# Designing a nanobody against a Nocardiopsis VRR-NUC protein

The target is a VRR-NUC domain-containing protein from Nocardiopsis.

Target sequence: MTIADRAAPATETGTIENEIEAYLLESCRAVGFLCWKFTSPGRAGVPDRVVIAPQATVFVEVKRPGGRLRPLQEAVKAKMLRAGAAVYVVDSRSAVDALIAELAAD

Starting nanobody, numbered sequentially along the chain: QVQLQESGGGLVQAGGSLRLSCAASGRTEGLKRMGWFRQAPGKEREFVAAVIWERGKTYNADSVKGRFTISRDNAKNTVSLQMNSLKPEDTAVYYCAAREFGTSFGTSDVYWGQGTQVTVSS

A model of the two together, with the target as the first chain:
């Protein structure tokens, strides 16, 4: 059996999620929004990205198609929402298109 | 807890118009975004248009900008999609979607209608 047979499932899942994140980055760049990696040292489960647009700054978590937030990510999202932040979850190119259109609206 | 019902789909010739309607019922007080997605056979569901409920602002996908207009009726928890200058590539099942605070469309946190067929013939 080939080397490819040993690694395929995990690699394919990560590649799909990475493609959606790349599309988010490209879509933001095309309209002049910043899309920076977001981290909070010492706190796991924060959203992957912060998107900065003229009318709003929002947090964005990227998931593979049909992907659900893990319990820690849900808890962090809920905490951020209670504090007044906007937290978006995108799991498809269509979800990204909807987000960009919303942020571009005046 | 929230149910969405679409209406107004049908068959229309290219260049024609249709108006879709979606009514929300149940525990609707928390809904903050409502809109439309569509899915053609063998393709992924794609965003069409939505309303930011609290401000009444609307936004559209680039592919339908200038042709489709979304509007809301506050009194009836209803959004409508006026579709003008229809093209064969607009043929799809159109789904109403609604979402609570702090999120965009695209995951399990979205309420979906059952869909209404729109067919545009040449």
């Amino acid at each position: 059996m080939t080397i490819a047979d040993r690694a395929a499932p995990a690699t394919e899942t990560g590649t799909i999620e990475n493609e959606i994140e790349a599309y988010l980055l490209e879509s933001c760049r095309a309209v002049g929004f910043l899309c920076w990696k977001f981290t909070s040292p010492g706190r796991a489960g924060v959203p992957d990205r912060v998107v900065i647009a003229p009318q709003a700054t929002v947090f964005v978590e990227v998931k593979r198609p049909g992907g659900r937030l893990r319990p820690l990510q849900e808890a962090v999202k809920a905490k951020m929402l209670r504090a007044g932040a906007a937290v978006y979850v995108v799991d498809s190119r269509s979800a990204v298109d909807a987000l960009i259109a919303e942020l571009a609206a005046d | 807890q929230v149910q969405l019902q679409e209406s107004g789909g049908g068959l229309v010739q290219a260049g024609g118009s249709l108006r879709l309607s979606c009514a929300a019922s149940g525990r609707t007080e928390g809904l903050k975004r409502m809109g439309w997605f569509r899915q053609a056979p063998g393709k992924e569901r794609e965003f069409v248009a939505a309303v930011i409920w609290e401000r009444g602002k609307t936004y559209n996908a680039d592919s339908v900008k200038g042709r489709f207009t979304i509007s809301r009726d506050n009194a009836k928890n209803t959004v409508s999609l006026q579709m003008n200058s229809l093209k064969p590539e607009d043929t799809a099942v159109y789904y109403c979607a609604a979402r609570e605070f702090g999120t965009s469309f695209g995951t399990s946190d979205v309420y979906w209608g059952q869909g209404t067929q729109v067919t545009v013939s040449s």

All structures and binding changes described here are computational predictions, not experimental observations.

## Trial 1

What does K57M, in the binder's CDR2, do to the starting design?

It is expected to hurt. K57 rests against the target's D106 and hydrogen-bonds to its backbone, whereas the methionine variant has no reliable placement on the target. Methionine is similarly long but lacks the charged amino group, which probably suits this acidic end of the target. The starting design is kept.

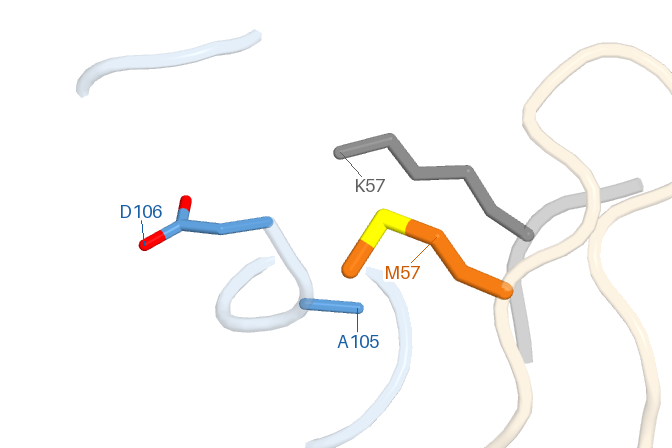
K57M is shown near the target's A105 and D106, with the old side chain gray, the new one orange and target residues blue. Dashes in these pictures mark polar contacts in a single prediction; the text counts only contacts that most of the models share.

## Trial 2

How does the binder fare with R33K+I52T+T103G+T107I, spread across all three CDRs?

Computed binding goes up, and this becomes the best design so far. In CDR1, K33 keeps arginine's salt bridge to the target's E102, though not its packing. The other positions make only light contact before and after: 52 with the target's E102, 103 with V87 and Y88, and 107 with D91.

The binder also shifts. Its R45 loses a backbone hydrogen bond to the target's S94, and its K57 gives up packing on D106 while gaining a hydrogen bond to the backbone of E102. A better overall fit may explain the gain, but no single edit can be credited.

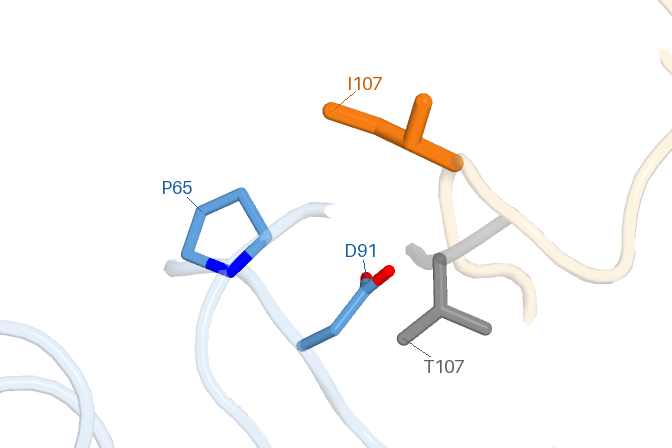
T107I is shown near the target's P65 and D91, with the old binder laid onto the new pose.

## Trial 3

What happens with Y59W+G103S+G106N+S108T, in CDR2 and CDR3?

The binder is far less likely to bind, by the model, which finds no dependable pose. Before the edits, its Y59 packs against the target's helical A101 and E102 and hydrogen-bonds to E102, while its S108 makes a backbone hydrogen bond to D91. Tryptophan may be too bulky, or replacing two glycines may restrict CDR3. These causes cannot be separated, and all four edits are dropped.

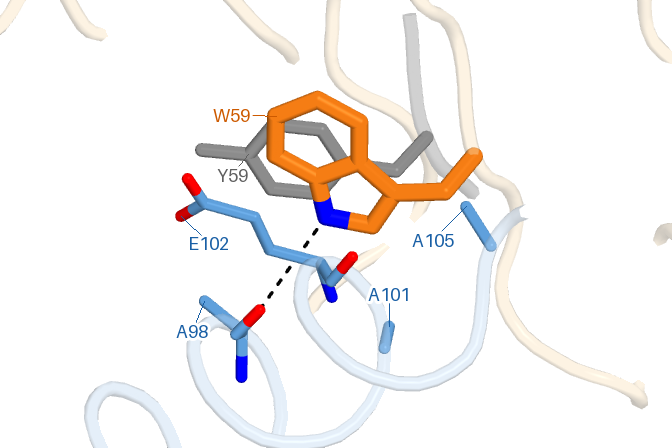
Y59W is shown with the target's A98, A101, E102 and A105.

## Trial 4

How does S104L, in CDR3, affect binding?

It is predicted to diminish binding sharply. The binder's S104 sits against the target's Y88 and hydrogen-bonds to the backbone of A95, but with leucine the model cannot settle on a complex. Leucine is larger and has no hydroxyl, so this spot seems to suit a small polar residue. Serine stays.

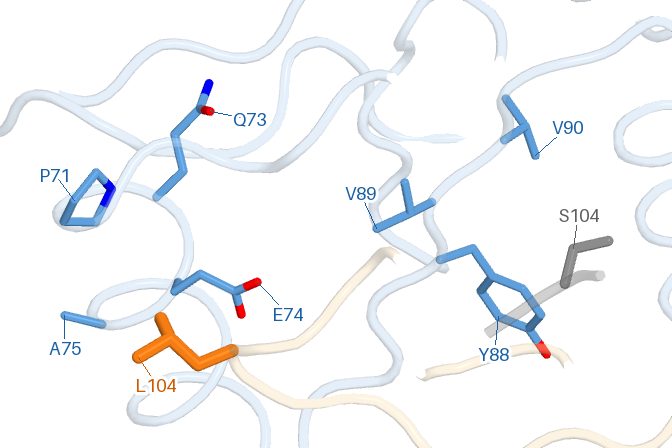
S104L is shown near the target's Y88, V89 and V90, with the variant laid onto the earlier design's pose.

## Trial 5

What comes of reversing a CDR1 charge with K32D?

The edit is predicted to be harmless, though no improvement. Neither lysine nor aspartate keeps a lasting contact with the target, which probably explains why the charge matters so little. It is not carried forward.

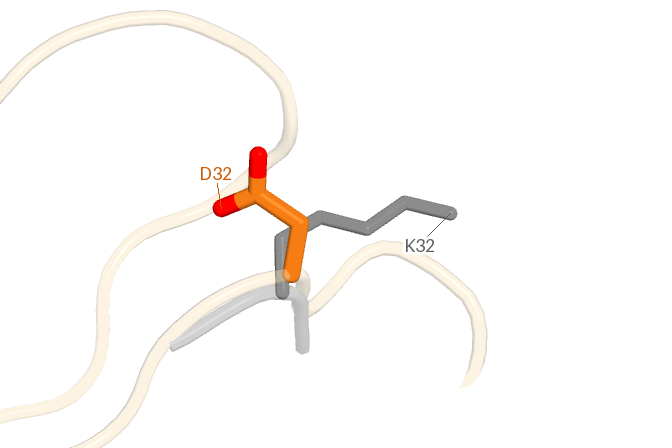
K32D is shown with no target residue close enough to draw.

## Trial 6

What is the effect of Y59I alone, in CDR2?

Computed binding goes down steeply, and the binder's placement becomes uncertain. Isoleucine lacks both the flat ring that lies on the target's A101 and E102 and the hydroxyl that can hydrogen-bond to E102. Hydrophobic character alone appears insufficient here, and tyrosine is retained.

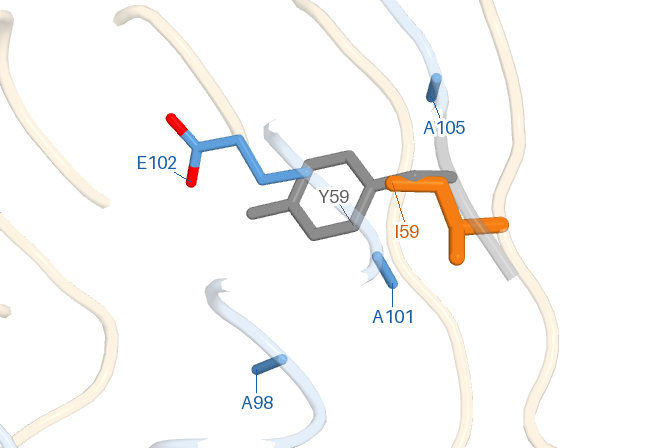
Y59I is shown with the target's A98, A101, E102 and A105.

## Trial 7

How does the design respond to F105N in CDR3?

This edit is expected to hurt badly. The binder's F105 only grazes the target's A95 and A98, yet with asparagine the binder takes a different pose and position 105 has no stable contact. Such light contacts hardly explain so large a loss, although the ring may help hold CDR3 in shape. Phenylalanine remains.

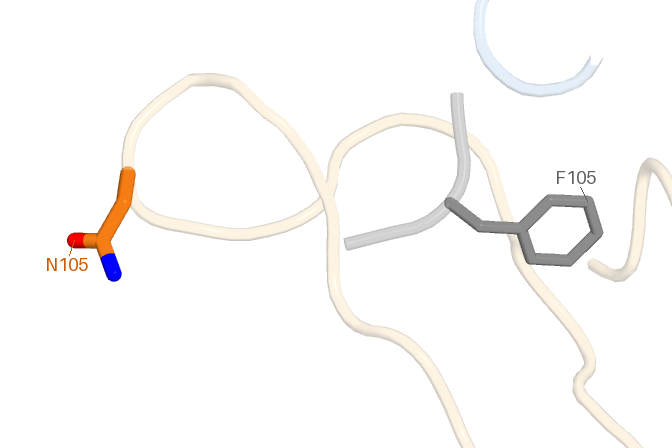
F105N is shown with the old binder laid onto the new pose and no target residue near enough to draw.

## Trial 8

What does K57N do in CDR2?

The model makes this variant much less likely to bind and gives it no clear pose. In the best design so far, K57 lies against the target's A105 and hydrogen-bonds to the backbone of E102. Asparagine can donate hydrogen bonds but is short and neutral. Taken with K57M, this suggests that lysine's combination of reach and charged tip matters, and lysine is kept.

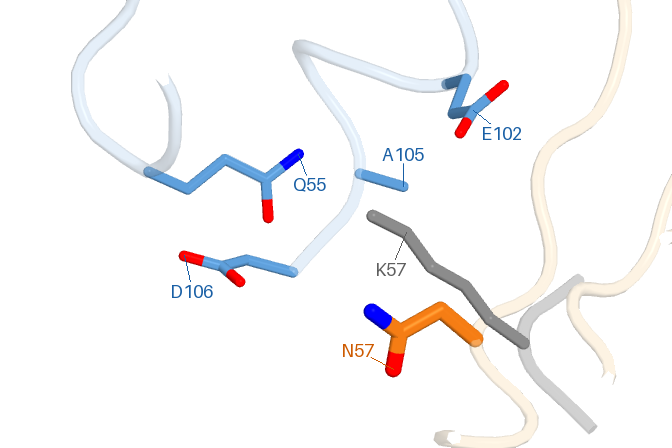
K57N is shown with the target's Q55, E102, A105 and D106.

## Trial 9

Where does K57R+G103A+S104P+S108N, in CDR2 and CDR3, leave the binder?

The set is predicted to be very harmful and is discarded. No trustworthy pose remains. Arginine preserves the charge at 57 but changes the shape of the tip, while proline removes the hydroxyl at 104 and constrains the loop beside the target's Y88. The binder's contacts from G103 to V87 and from S108 to D91 may also be disturbed. Arginine cannot be judged separately from the other edits.

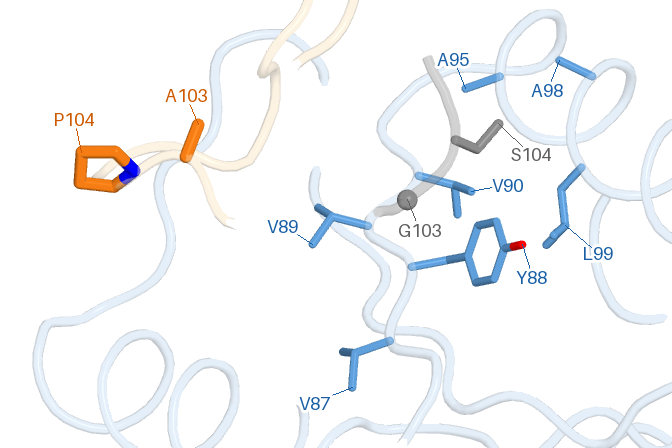
S104P and G103A are shown near the target's V87, Y88, V89 and A95, with the variant laid onto the earlier design's pose.

## Trial 10

What follows from K57E+Y59F+G103M+D109E, in the same two loops?

Computed binding goes down by a wide margin, with no convincing complex. Glutamate at 57 would bring negative charge toward the target's E102 and D106, and phenylalanine at 59 lacks the hydroxyl for bonding to E102. Methionine adds bulk near the target's V87 and Y88, while D109E lengthens a residue that just brushes V89. Any of these could contribute, and none is kept.

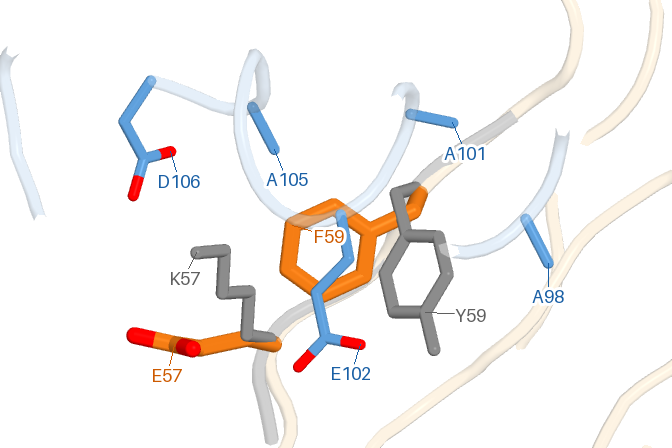
Y59F and K57E are shown near the target's A101, E102, A105 and D106, with the variant laid onto the earlier design's pose.

## Trial 11

How does the binder do with Y59E+G103Y+S104N+F105I, one edit in CDR2 and three in CDR3?

The combination is predicted to diminish binding greatly, and the model cannot place the binder reliably. Glutamate replaces a ring with an acid beside the target's E102, and three consecutive residues change where CDR3 meets V87, Y88 and A95. Positions 59, 104 and 105 have each proved sensitive alone, but their shares here are unknown. The best design so far stands.

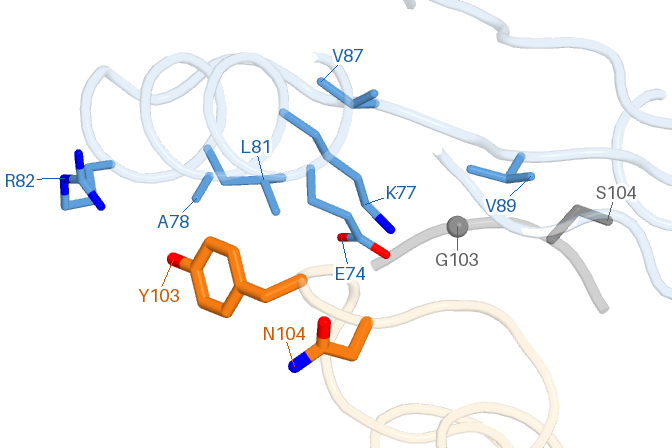
S104N and G103Y are shown near the target's K77, L81, V87 and V89, with the variant laid onto the earlier design's pose.

## Trial 12

What does V110A, late in CDR3, do?

It is expected to help and joins the best design so far. Neither valine nor alanine holds a contact with the target, so the contacts do not explain the gain. An indirect effect on the loop's shape is possible.

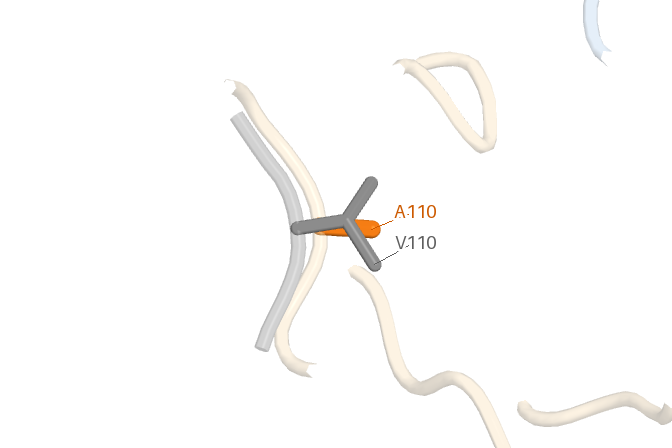
V110A is shown with no target residue within drawing range.

## Trial 13

What is the result of R99V, at the start of CDR3?

The edit is predicted to boost binding and is carried forward. The binder's R99 sits close to the target's K77, pairing two positive charges, while valine is neutral and makes no sustained contact. Elsewhere, the binder's G102 gains a backbone hydrogen bond to K77 and its F105 now packs against A98. Relieving the repulsion probably lets CDR3 settle closer.

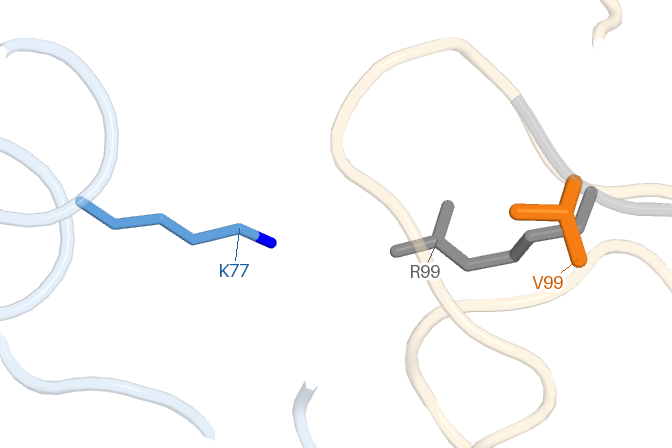
R99V is shown with the target's K77.

## Trial 14

How does G30S, in CDR1, affect the design?

Computed binding stays about level. Position 30 has no persistent target contact as either glycine or serine, so the added hydroxyl apparently finds no partner there. Glycine is retained.

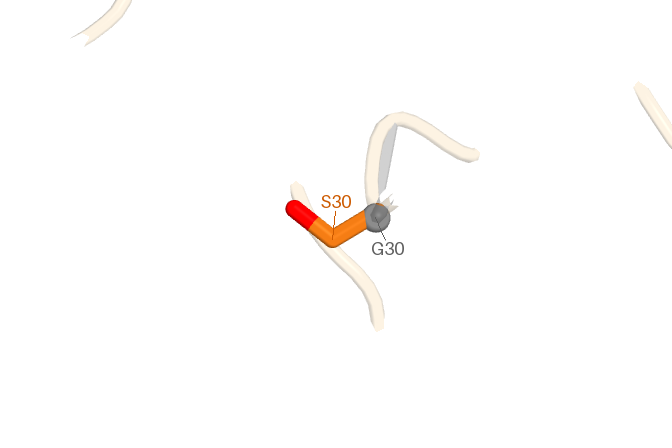
G30S is shown with no target residue near enough to include.

## Trial 15

What happens when F101R is made in CDR3?

The binder is about as likely to bind as before, by the model. Its F101 lightly touches the target's L81, and arginine loses that contact, while the binder's D109 gains a salt bridge with K77. The changes may offset each other, or both may be minor. The edit is not adopted.

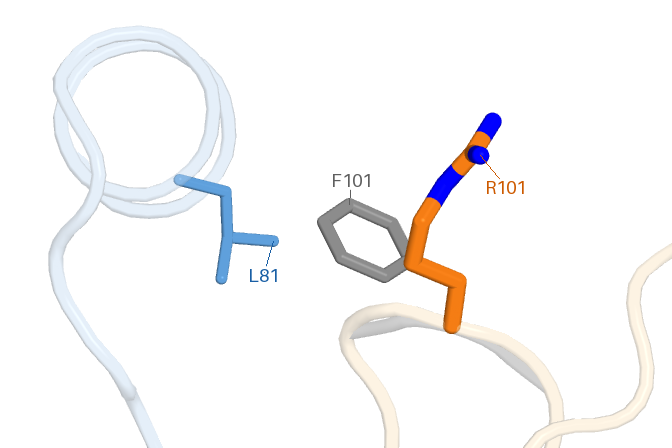
F101R is shown with the target's L81.

## Trial 16

What does the CDR1 edit E29F bring?

It is expected to make little difference. Neither glutamate nor phenylalanine engages the target steadily. The binder's S104 picks up packing against the target's V89, but with no clear benefit, so E29 stays.

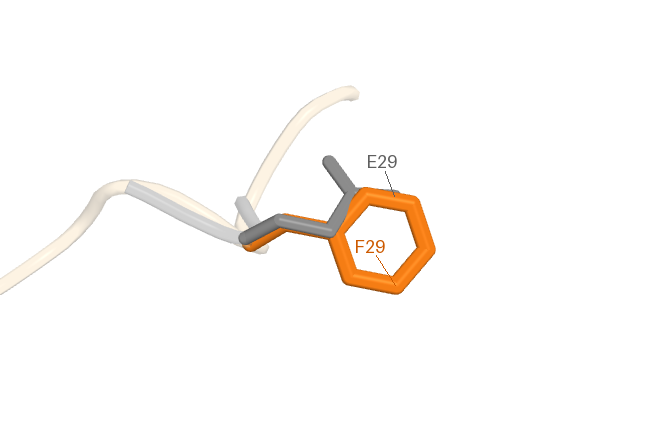
E29F is shown with no target residue close enough to appear.

## Trial 17

How does E54S, in CDR2, turn out?

Predicted binding is essentially unchanged. Neither side chain has a regular partner on the target, so removing this charge seems unimportant. The edit is left out.

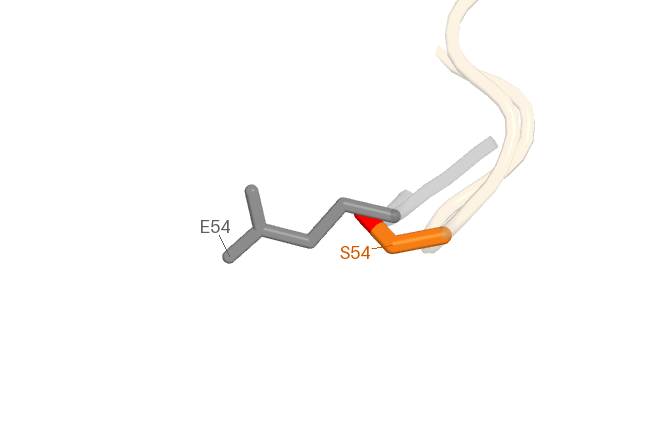
E54S is shown with no target residue near enough to draw.

## What the target wants from a binder

The best design overall comes from trial 13 and carries R33K+I52T+R99V+T103G+T107I+V110A. It is predicted to bind far better than the starting design, with a well-defined modelled interface.

Final sequence: QVQLQESGGGLVQAGGSLRLSCAASGRTEGLKKMGWFRQAPGKEREFVAAVTWERGKTYNADSVKGRFTISRDNAKNTVSLQMNSLKPEDTAVYYCAAVEFGGSFGISDAYWGQGTQVTVSS

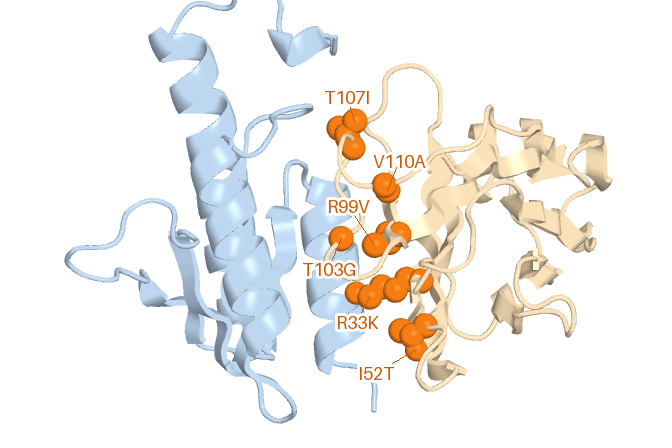
The whole final complex is shown with the target pale blue, the binder pale orange and side chains that differ from the start as orange spheres.

Along the target's helix from S94 to E102, the predictions favor aromatic side chains. The binder's Y59 packs on A101 and E102, and its F105 on A98. Framework residues also contribute, though they were never varied: F37 meets the target's S94, and F47 covers D97, A98 and A101.

Near the helix's acidic end, the predictions favor lysine. The binder's K33 forms a salt bridge with E102 and a hydrogen bond with Y88. K57 is not among the final design's main contacts, but both single replacements lowered computed binding.

Against the target's V87 to V89 strand and nearby loops, the model prefers small CDR3 residues and backbone hydrogen bonds. The binder's S104 packs on Y88 and bonds to the backbone of V89, and its G102 bonds to the helical K77. Its I107 and S108 both bond to D91 through their backbones, with I107 also packing there and S108 reaching the backbone of G67. Glycine at 103 and alanine at 110 belong to the favored design, though the first was never tested alone and the second's benefit is unexplained.

The predictions argue against arginine at binder position 99 beside the target's K77, against bulk at 104, and against giving up K57 or the rings at 59 and 105. They show little preference among the residues tried at 29, 30, 32, 54 and 101.